The target is the co-chaperone DjlA N-terminal domain-containing protein from Planctomycetota.

Target sequence: MRGLQQRKFFNELEDAIVDRLHADARSEGARDDLARQTGISDASLLSELTELGFTTRTLIALRLIPLVLVAWADHRVDTGERQAVLDAASKLGIRPESEAYMMLDHWLREVPPRESVDAWKRYMRDAMGRLSQRARVKLASFFRAQMTAIAKASGGQFGFGKVSGKERQVIDGFMNTLCH

Starting minibinder sequence: SEEEERLIRILQRLVPALERAARERPSSSSFSPSFLSLFFAAFYIILHSESSSNPEIKRLRRRLVDLIEEILE

Folding the sequences together gives this model.
Amino acid sequence: MRGLQQRKFFNELEDAIVDRLHADARSEGARDDLARQTGISDASLLSELTELGFTTRTLIALRLIPLVLVAWADHRVDTGERQAVLDAASKLGIRPESEAYMMLDHWLREVPPRESVDAWKRYMRDAMGRLSQRARVKLASFFRAQMTAIAKASGGQFGFGKVSGKERQVIDGFMNTLCH
Amino acid sequence: SEEEERLIRILQRLVPALERAARERPSSSSFSPSFLSLFFAAFYIILHSESSSNPEIKRLRRRLVDLIEEILE
């Protein structure tokens, strides 16, 4: 039963990604993108992961969903905020030529479906539950730092870099999933 | 089964890939995006293989979890 629920979760996540990227972000080098996203150079490993259903788009969604939802904390993202978030993401290592950058740009124009966010939370709760509390806290702090950088970029005016109350609520909600 | 054989091959290759990535990262820095993505790949396989009763898969999965714990330490 748990394995079936995990498979359904991954299918929901991939469906949301595919629907959003189908027309605009198709990459001819999808396997090459997976290699760049993970640092894996083993072609056999990359092939086996894709045969099992693990895709570049799944990785992209796992990285991006909390960042995008922080940007949407006030229920809108205007053009200036979108550019500020994209610039901040580039400093976090999301290169402008990457599929991840294109997906982020798309999701800053159209918020991800609620199903994708819920699937993300279920996935991460299960994954983090495999770790000791000490390891969970260390990994969660990385996510908090990235979410905070995005909140400062999207919510700040004239370089103040402040995190709004709504952004804090979104960040705290994700931290509850990751730590508990 | 064919799925179990694939899982074994993936686990056997994923452990050294993660070890290599861990050796190359700065010791006290935050994770790079590619390193975090490798953790996501590891978590995906750990969760995908959870229902298997195959002893080799259990052993390799345990090794992968222990490695993640060591890296995060």

All structures and binding effects described here are predicted by computation, and none has been measured.

## Mutant 1

What do S37D, F40M and E69M do to the starting binder? They greatly reduce predicted binding. In the parent sequence, binder Phe40 nestles among target Leu59, Leu62, Met124 and Phe143, with binder Ser37 also against Leu59. Losing the ring and adding a charge nearby may spoil this hydrophobic fit, but the mutant has no reliable pose to confirm it.

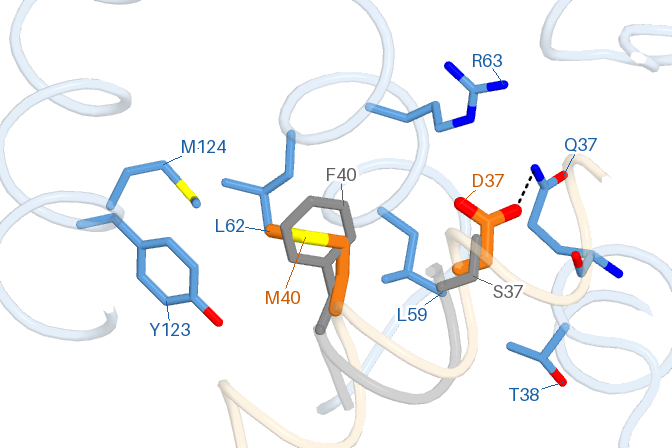
F40M and S37D near target Gln37, Leu59 and Leu62, with old side chains gray, new ones orange and target residues blue. Each close-up shows one of several predicted models, with close polar atoms joined by dashes; a bond that most other predictions lack is treated as absent in the text.

## Mutant 2

How does the binder fare with R6Y, I46L and L47Y? Predicted binding is sharply reduced, and the binder's placement becomes uncertain. Tyrosine cannot reproduce binder Arg6's salt bridge to target Glu48, and it may be too bulky where binder Leu47 meets target Tyr123 and Ala127.

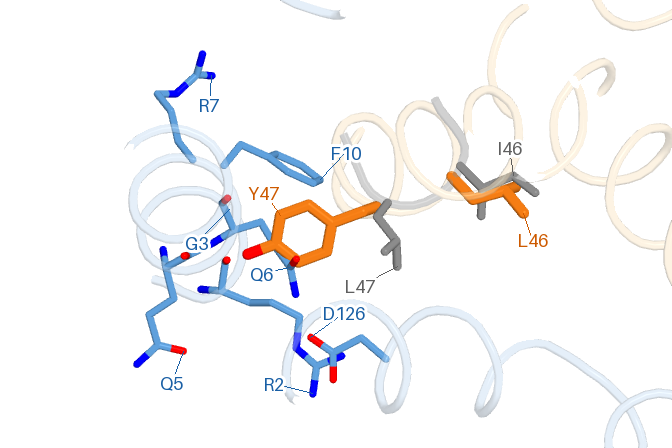
L47Y and I46L laid onto the parent's pose, near target Gln6, Phe10 and Asp126.

## Mutant 3

What happens with L36D alone? Predicted binding is reduced. Leu36, on the binder's second helix, rests against target Phe142 and Phe143, whereas aspartate finds no lasting partner. This aromatic patch probably needs a nonpolar neighbor.

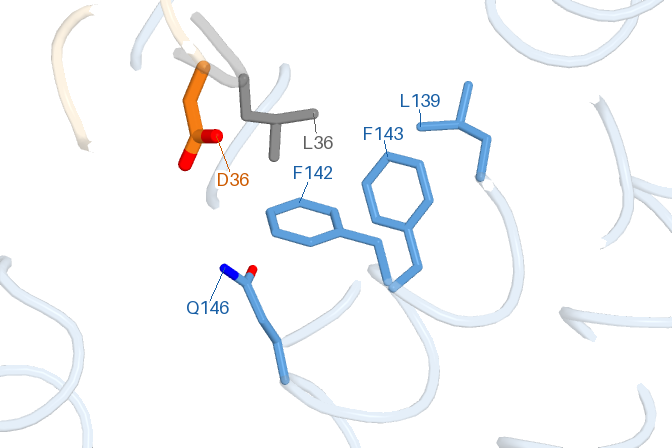
L36D beside target Leu139, Phe142 and Phe143.

## Mutant 4

What follows from R6M, L14V and L47F? The result is a large reduction in predicted binding. Binder Met6 loses the salt bridge to target Glu48, the shorter Val14 hardly reaches target Leu45, and Phe47 gives up target Ala127 and Arg130. The binder also shifts, and the blame cannot be assigned to one mutation.

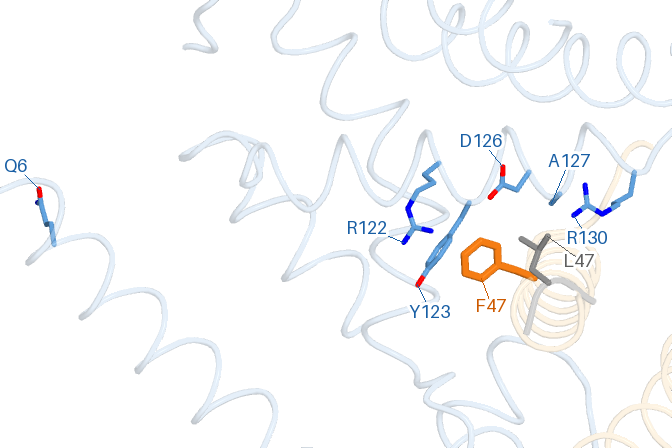
L47F among target Tyr123, Asp126, Ala127 and Arg130.

## Mutant 5

How do L14T, E50Q and E69V compare with the parent sequence? Predicted binding is much reduced, with no dependable pose. Likely costs include binder Glu50's salt bridges to target Arg2 and Arg130, and binder Glu69's hydrogen bonds to target Ser132, which a valine side chain cannot make.

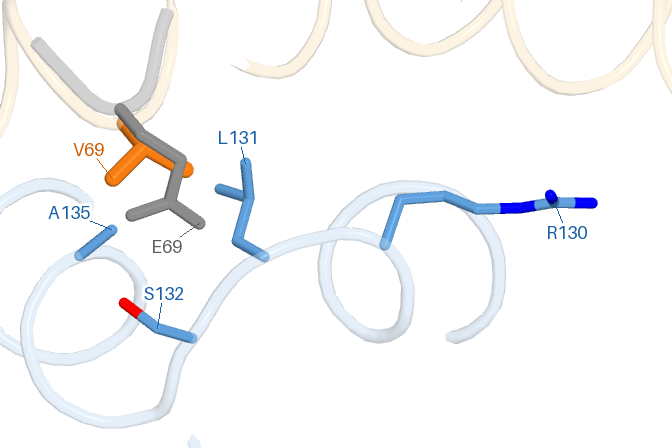
E69V overlaid on the parent's pose, near target Leu131 and Ser132.

## Mutant 6

What does H48Y do? It improves predicted binding and joins the parent sequence. Near the end of the binder's second helix, histidine touches target Leu52. Tyrosine keeps that contact and adds packing and a hydrogen bond with target Arg7, so its longer reach may explain the gain.

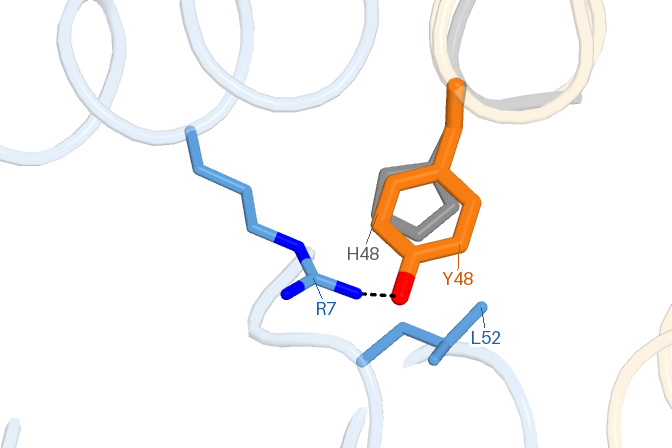
H48Y with target Arg7 and Leu52.

## Mutant 7

What comes of P33D, L47K and E69D? Predicted binding is improved, and all three are carried forward. Binder Pro33 only grazes target Gln37, but Asp33 forms a salt bridge with target Arg63. Binder Lys47 turns leucine's packing against target Asp126 into another salt bridge, while Asp69 keeps a hydrogen bond to the backbone of target Ser132. The new charge pairs plausibly help, though neither is tested alone.

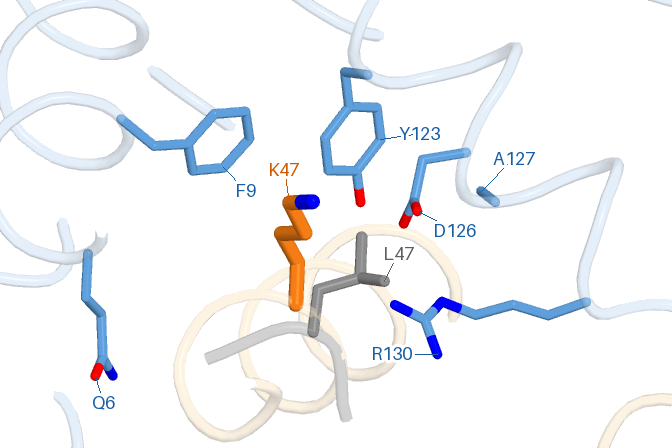
L47K near target Phe9, Asp126 and Arg130.

## Mutant 8

How does the new parent sequence respond to R6M, Y44R and L72A? Its predicted binding is greatly reduced, and no clear pose emerges. Binder Tyr44 lies among target Phe10, Leu13 and Phe54, probably a poor home for arginine's charge. Methionine also forfeits binder Arg6's salt bridges to target Glu48 and Glu51.

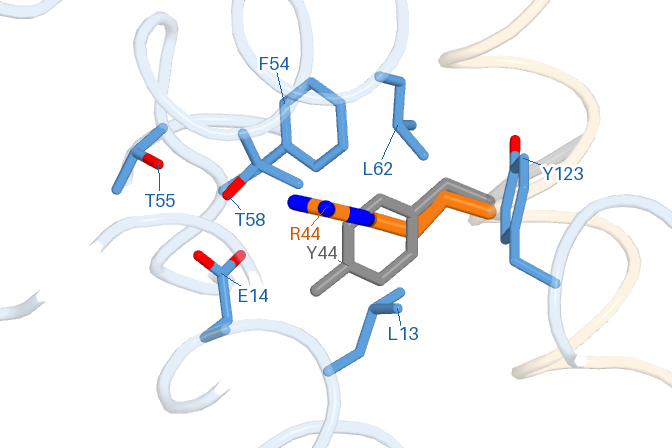
Y44R placed on the parent's pose, near target Leu13, Phe54 and Tyr123.

## Mutant 9

What is the effect of D33E, F43I and D69W? Predicted binding is strongly reduced. Branched isoleucine may fit poorly where binder Phe43 meets target Tyr123, Ala127 and Leu131, and tryptophan may crowd target Ser132. Without a trustworthy pose, these remain guesses.

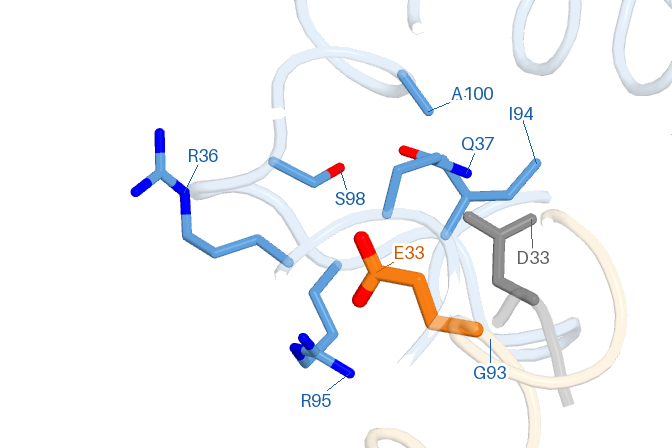
D33E superposed on the parent's pose, near target Arg36, Gln37 and Arg95.

## Mutant 10

Where do S34G, Y44E and E73N lead? They lead to much reduced predicted binding. Binder Gly34 loosens the contact with target Thr38, and Glu44 puts a charge against target Phe9, Phe10 and Phe54. Burying that carboxylate may outweigh binder Asn73's new hydrogen bond to the backbone of target Ala135.

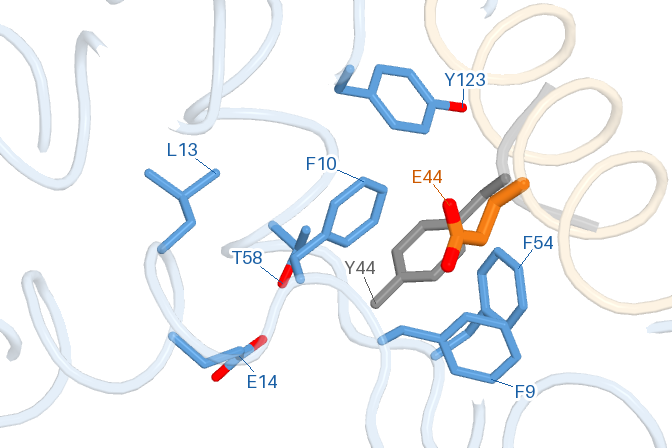
Y44E among target Phe9, Phe10, Phe54 and Tyr123.

## Mutant 11

What about I10N, F31Y and F43Y? Predicted binding is reduced by a wide margin, and the complex cannot be modelled reliably. Each mutation adds polarity at a hydrophobic contact. That may matter most at binder Ile10, which sits against target Leu45, Leu49 and Leu52.

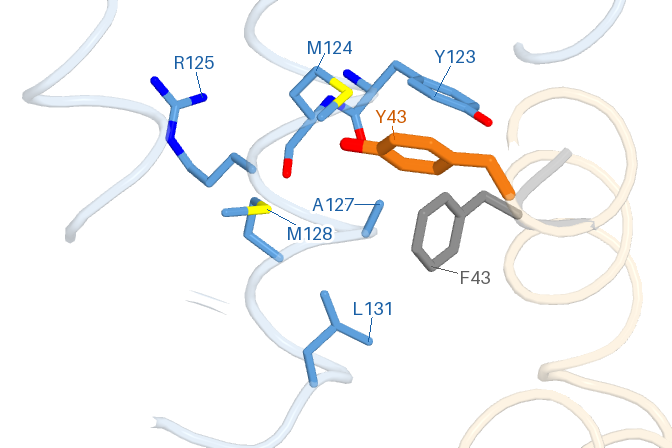
F43Y laid onto the parent's pose, near target Tyr123, Ala127 and Leu131.

## Mutant 12

How does F31I behave by itself? Predicted binding is essentially unchanged, so the parent sequence stays. In this binder loop, isoleucine keeps phenylalanine's contact with target Phe142 and adds target Leu139, suggesting that an aromatic ring is dispensable here.

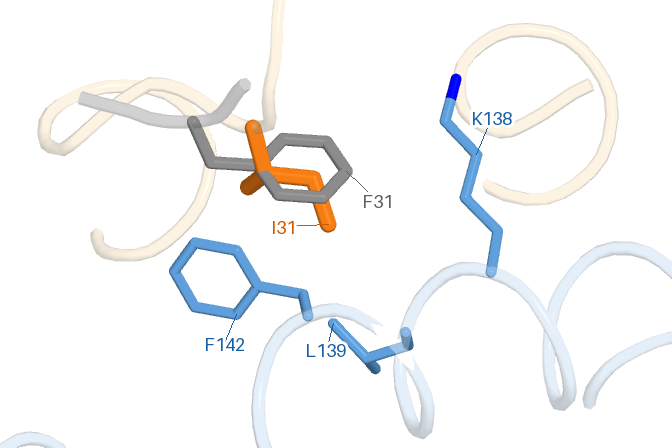
F31I beside target Lys138, Leu139 and Phe142.

## Mutant 13

What results from R13K, S34D and S37T? Predicted binding is reduced. Binder Lys13 preserves the salt bridge to target Asp42, but Asp34 only skims target Thr38, and Thr37 loses serine's hydrogen bond to target Gln37. The latter two changes seem the likelier causes.

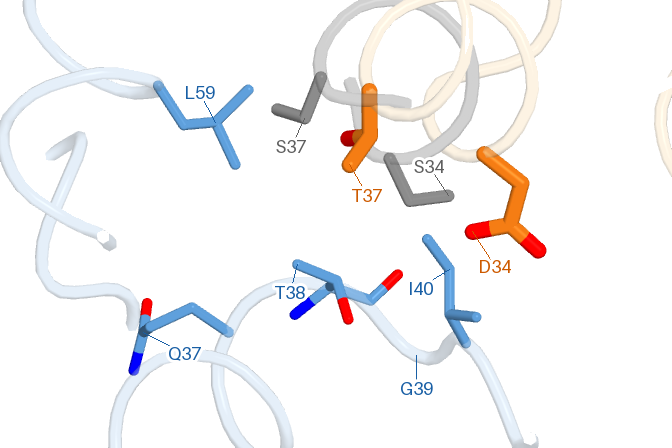
S37T and S34D along target Gln37, Thr38 and Ile40.

## Mutant 14

How do R6E, Y44G and Y48T play out? Predicted binding is heavily reduced, leaving the pose unresolved. Binder Glu6 would face like charges on target Glu48 and Glu51, while removing both tyrosines probably uncovers target Phe10, Leu52 and Phe54.

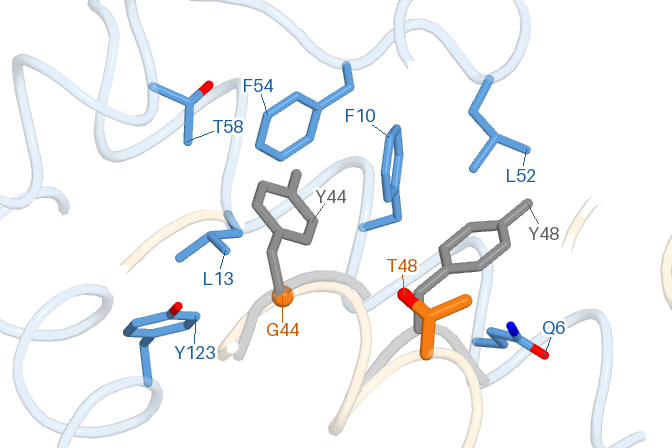
Y44G and Y48T overlaid on the parent's pose, near target Phe10, Leu52 and Phe54.

## Mutant 15

What happens with I10V, R13L and Y44Q? Predicted binding is about unchanged, and the mutations are not kept. The binder docks differently: Val10 meets target Phe10, Leu13 and Glu14, while binder Leu13 trades the salt bridge with target Asp42 for target Ile17 and Met102. The result therefore says little about how these side chains suit the original site.

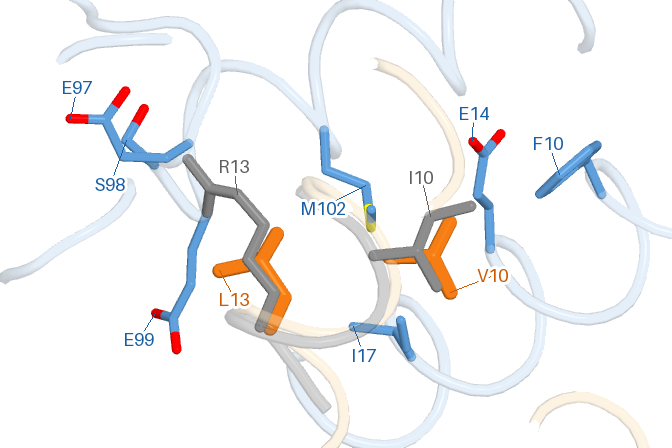
R13L and I10V near target Phe10, Ile17 and Met102, with the old binder laid onto the new pose.

## Mutant 16

What do S29P, F31I and F43M do together? Predicted binding is improved, and all three enter the parent sequence. Binder Met43 keeps target Ala127 and Leu131 and exchanges Tyr123 for Arg130. Binder Ile31 again reaches target Leu139, while Pro29 only brushes target Lys138 but may stiffen its own loop. Since F31I alone is neutral, the gain probably involves at least one of the other mutations.

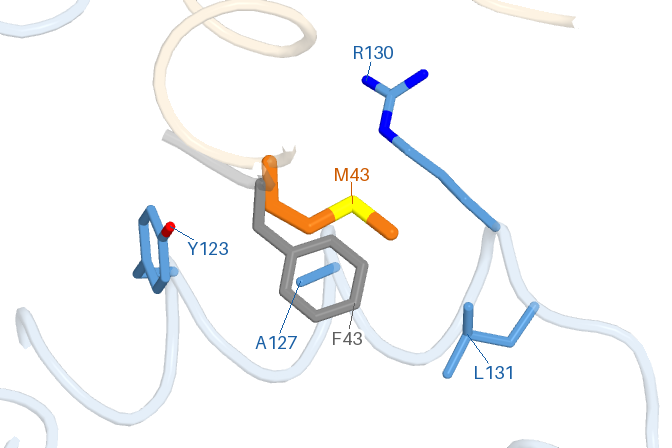
F43M among target Tyr123, Ala127, Arg130 and Leu131.

## Mutant 17

How do R13K, R20A and E73Q affect the binder? They leave predicted binding roughly unchanged and are not retained. Binder Lys13 still pairs with target Asp42, and Arg20 has little contact to lose. Binder Gln73 drops a hydrogen bond to target Ser132, at no evident net cost.

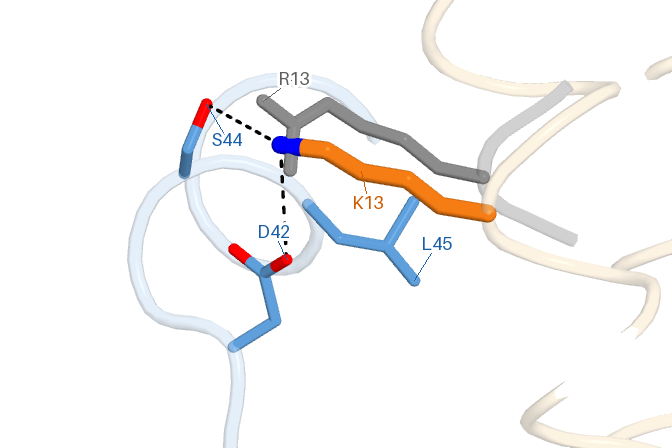
R13K beside target Asp42, Ser44 and Leu45.

## The final design

Mutant 16 is the best design overall. It carries S29P, F31I, P33D, F43M, L47K, H48Y and E69D, and its predicted binding is greatly improved over the start.

Final sequence: SEEEERLIRILQRLVPALERAARERPSSPSISDSFLSLFFAAMYIIKYSESSSNPEIKRLRRRLVDLIDEILE

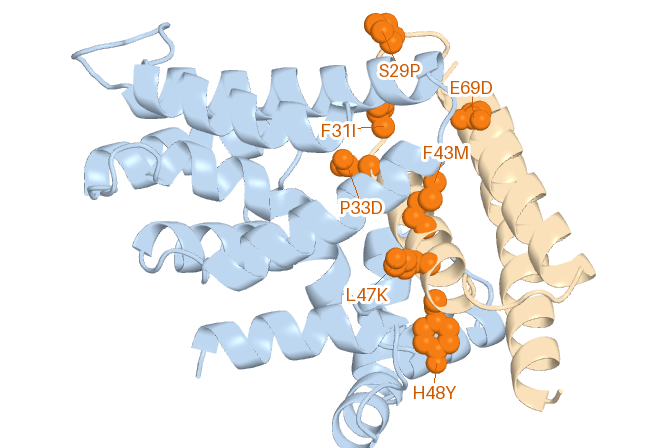
The final complex, with the target pale blue, the binder pale orange and side chains that differ from the start as orange spheres.

## What this target wants

The predictions favor a hydrophobic face on the binder's second helix: Leu36 against target Phe142, Phe40 against target Leu59 and Leu62, flexible Met43 against target Ala127 and Leu131, and Tyr44 and Tyr48 around target Leu52. Single mutations support Leu36 and Tyr48 directly, although the latter's hydrogen bond to target Arg7 does not persist. Nonpolar binder residues Ile10, Leu14 and Ile31 extend this surface.

Around it, they favor complementary polar groups: binder Arg6 with target Glu48 and Glu51, arginine or lysine at binder position 13 with target Asp42, binder Asp69 with target Ser132, and binder Lys47 with target Asp126. Binder Asp33's role is less certain, as its salt bridge is absent from the final model.

They disfavor a negative charge at binder position 36. Judging from combined mutations, they also disfavor charge or glycine at position 44, bulky rings at position 47, and losing the positive charge at position 6.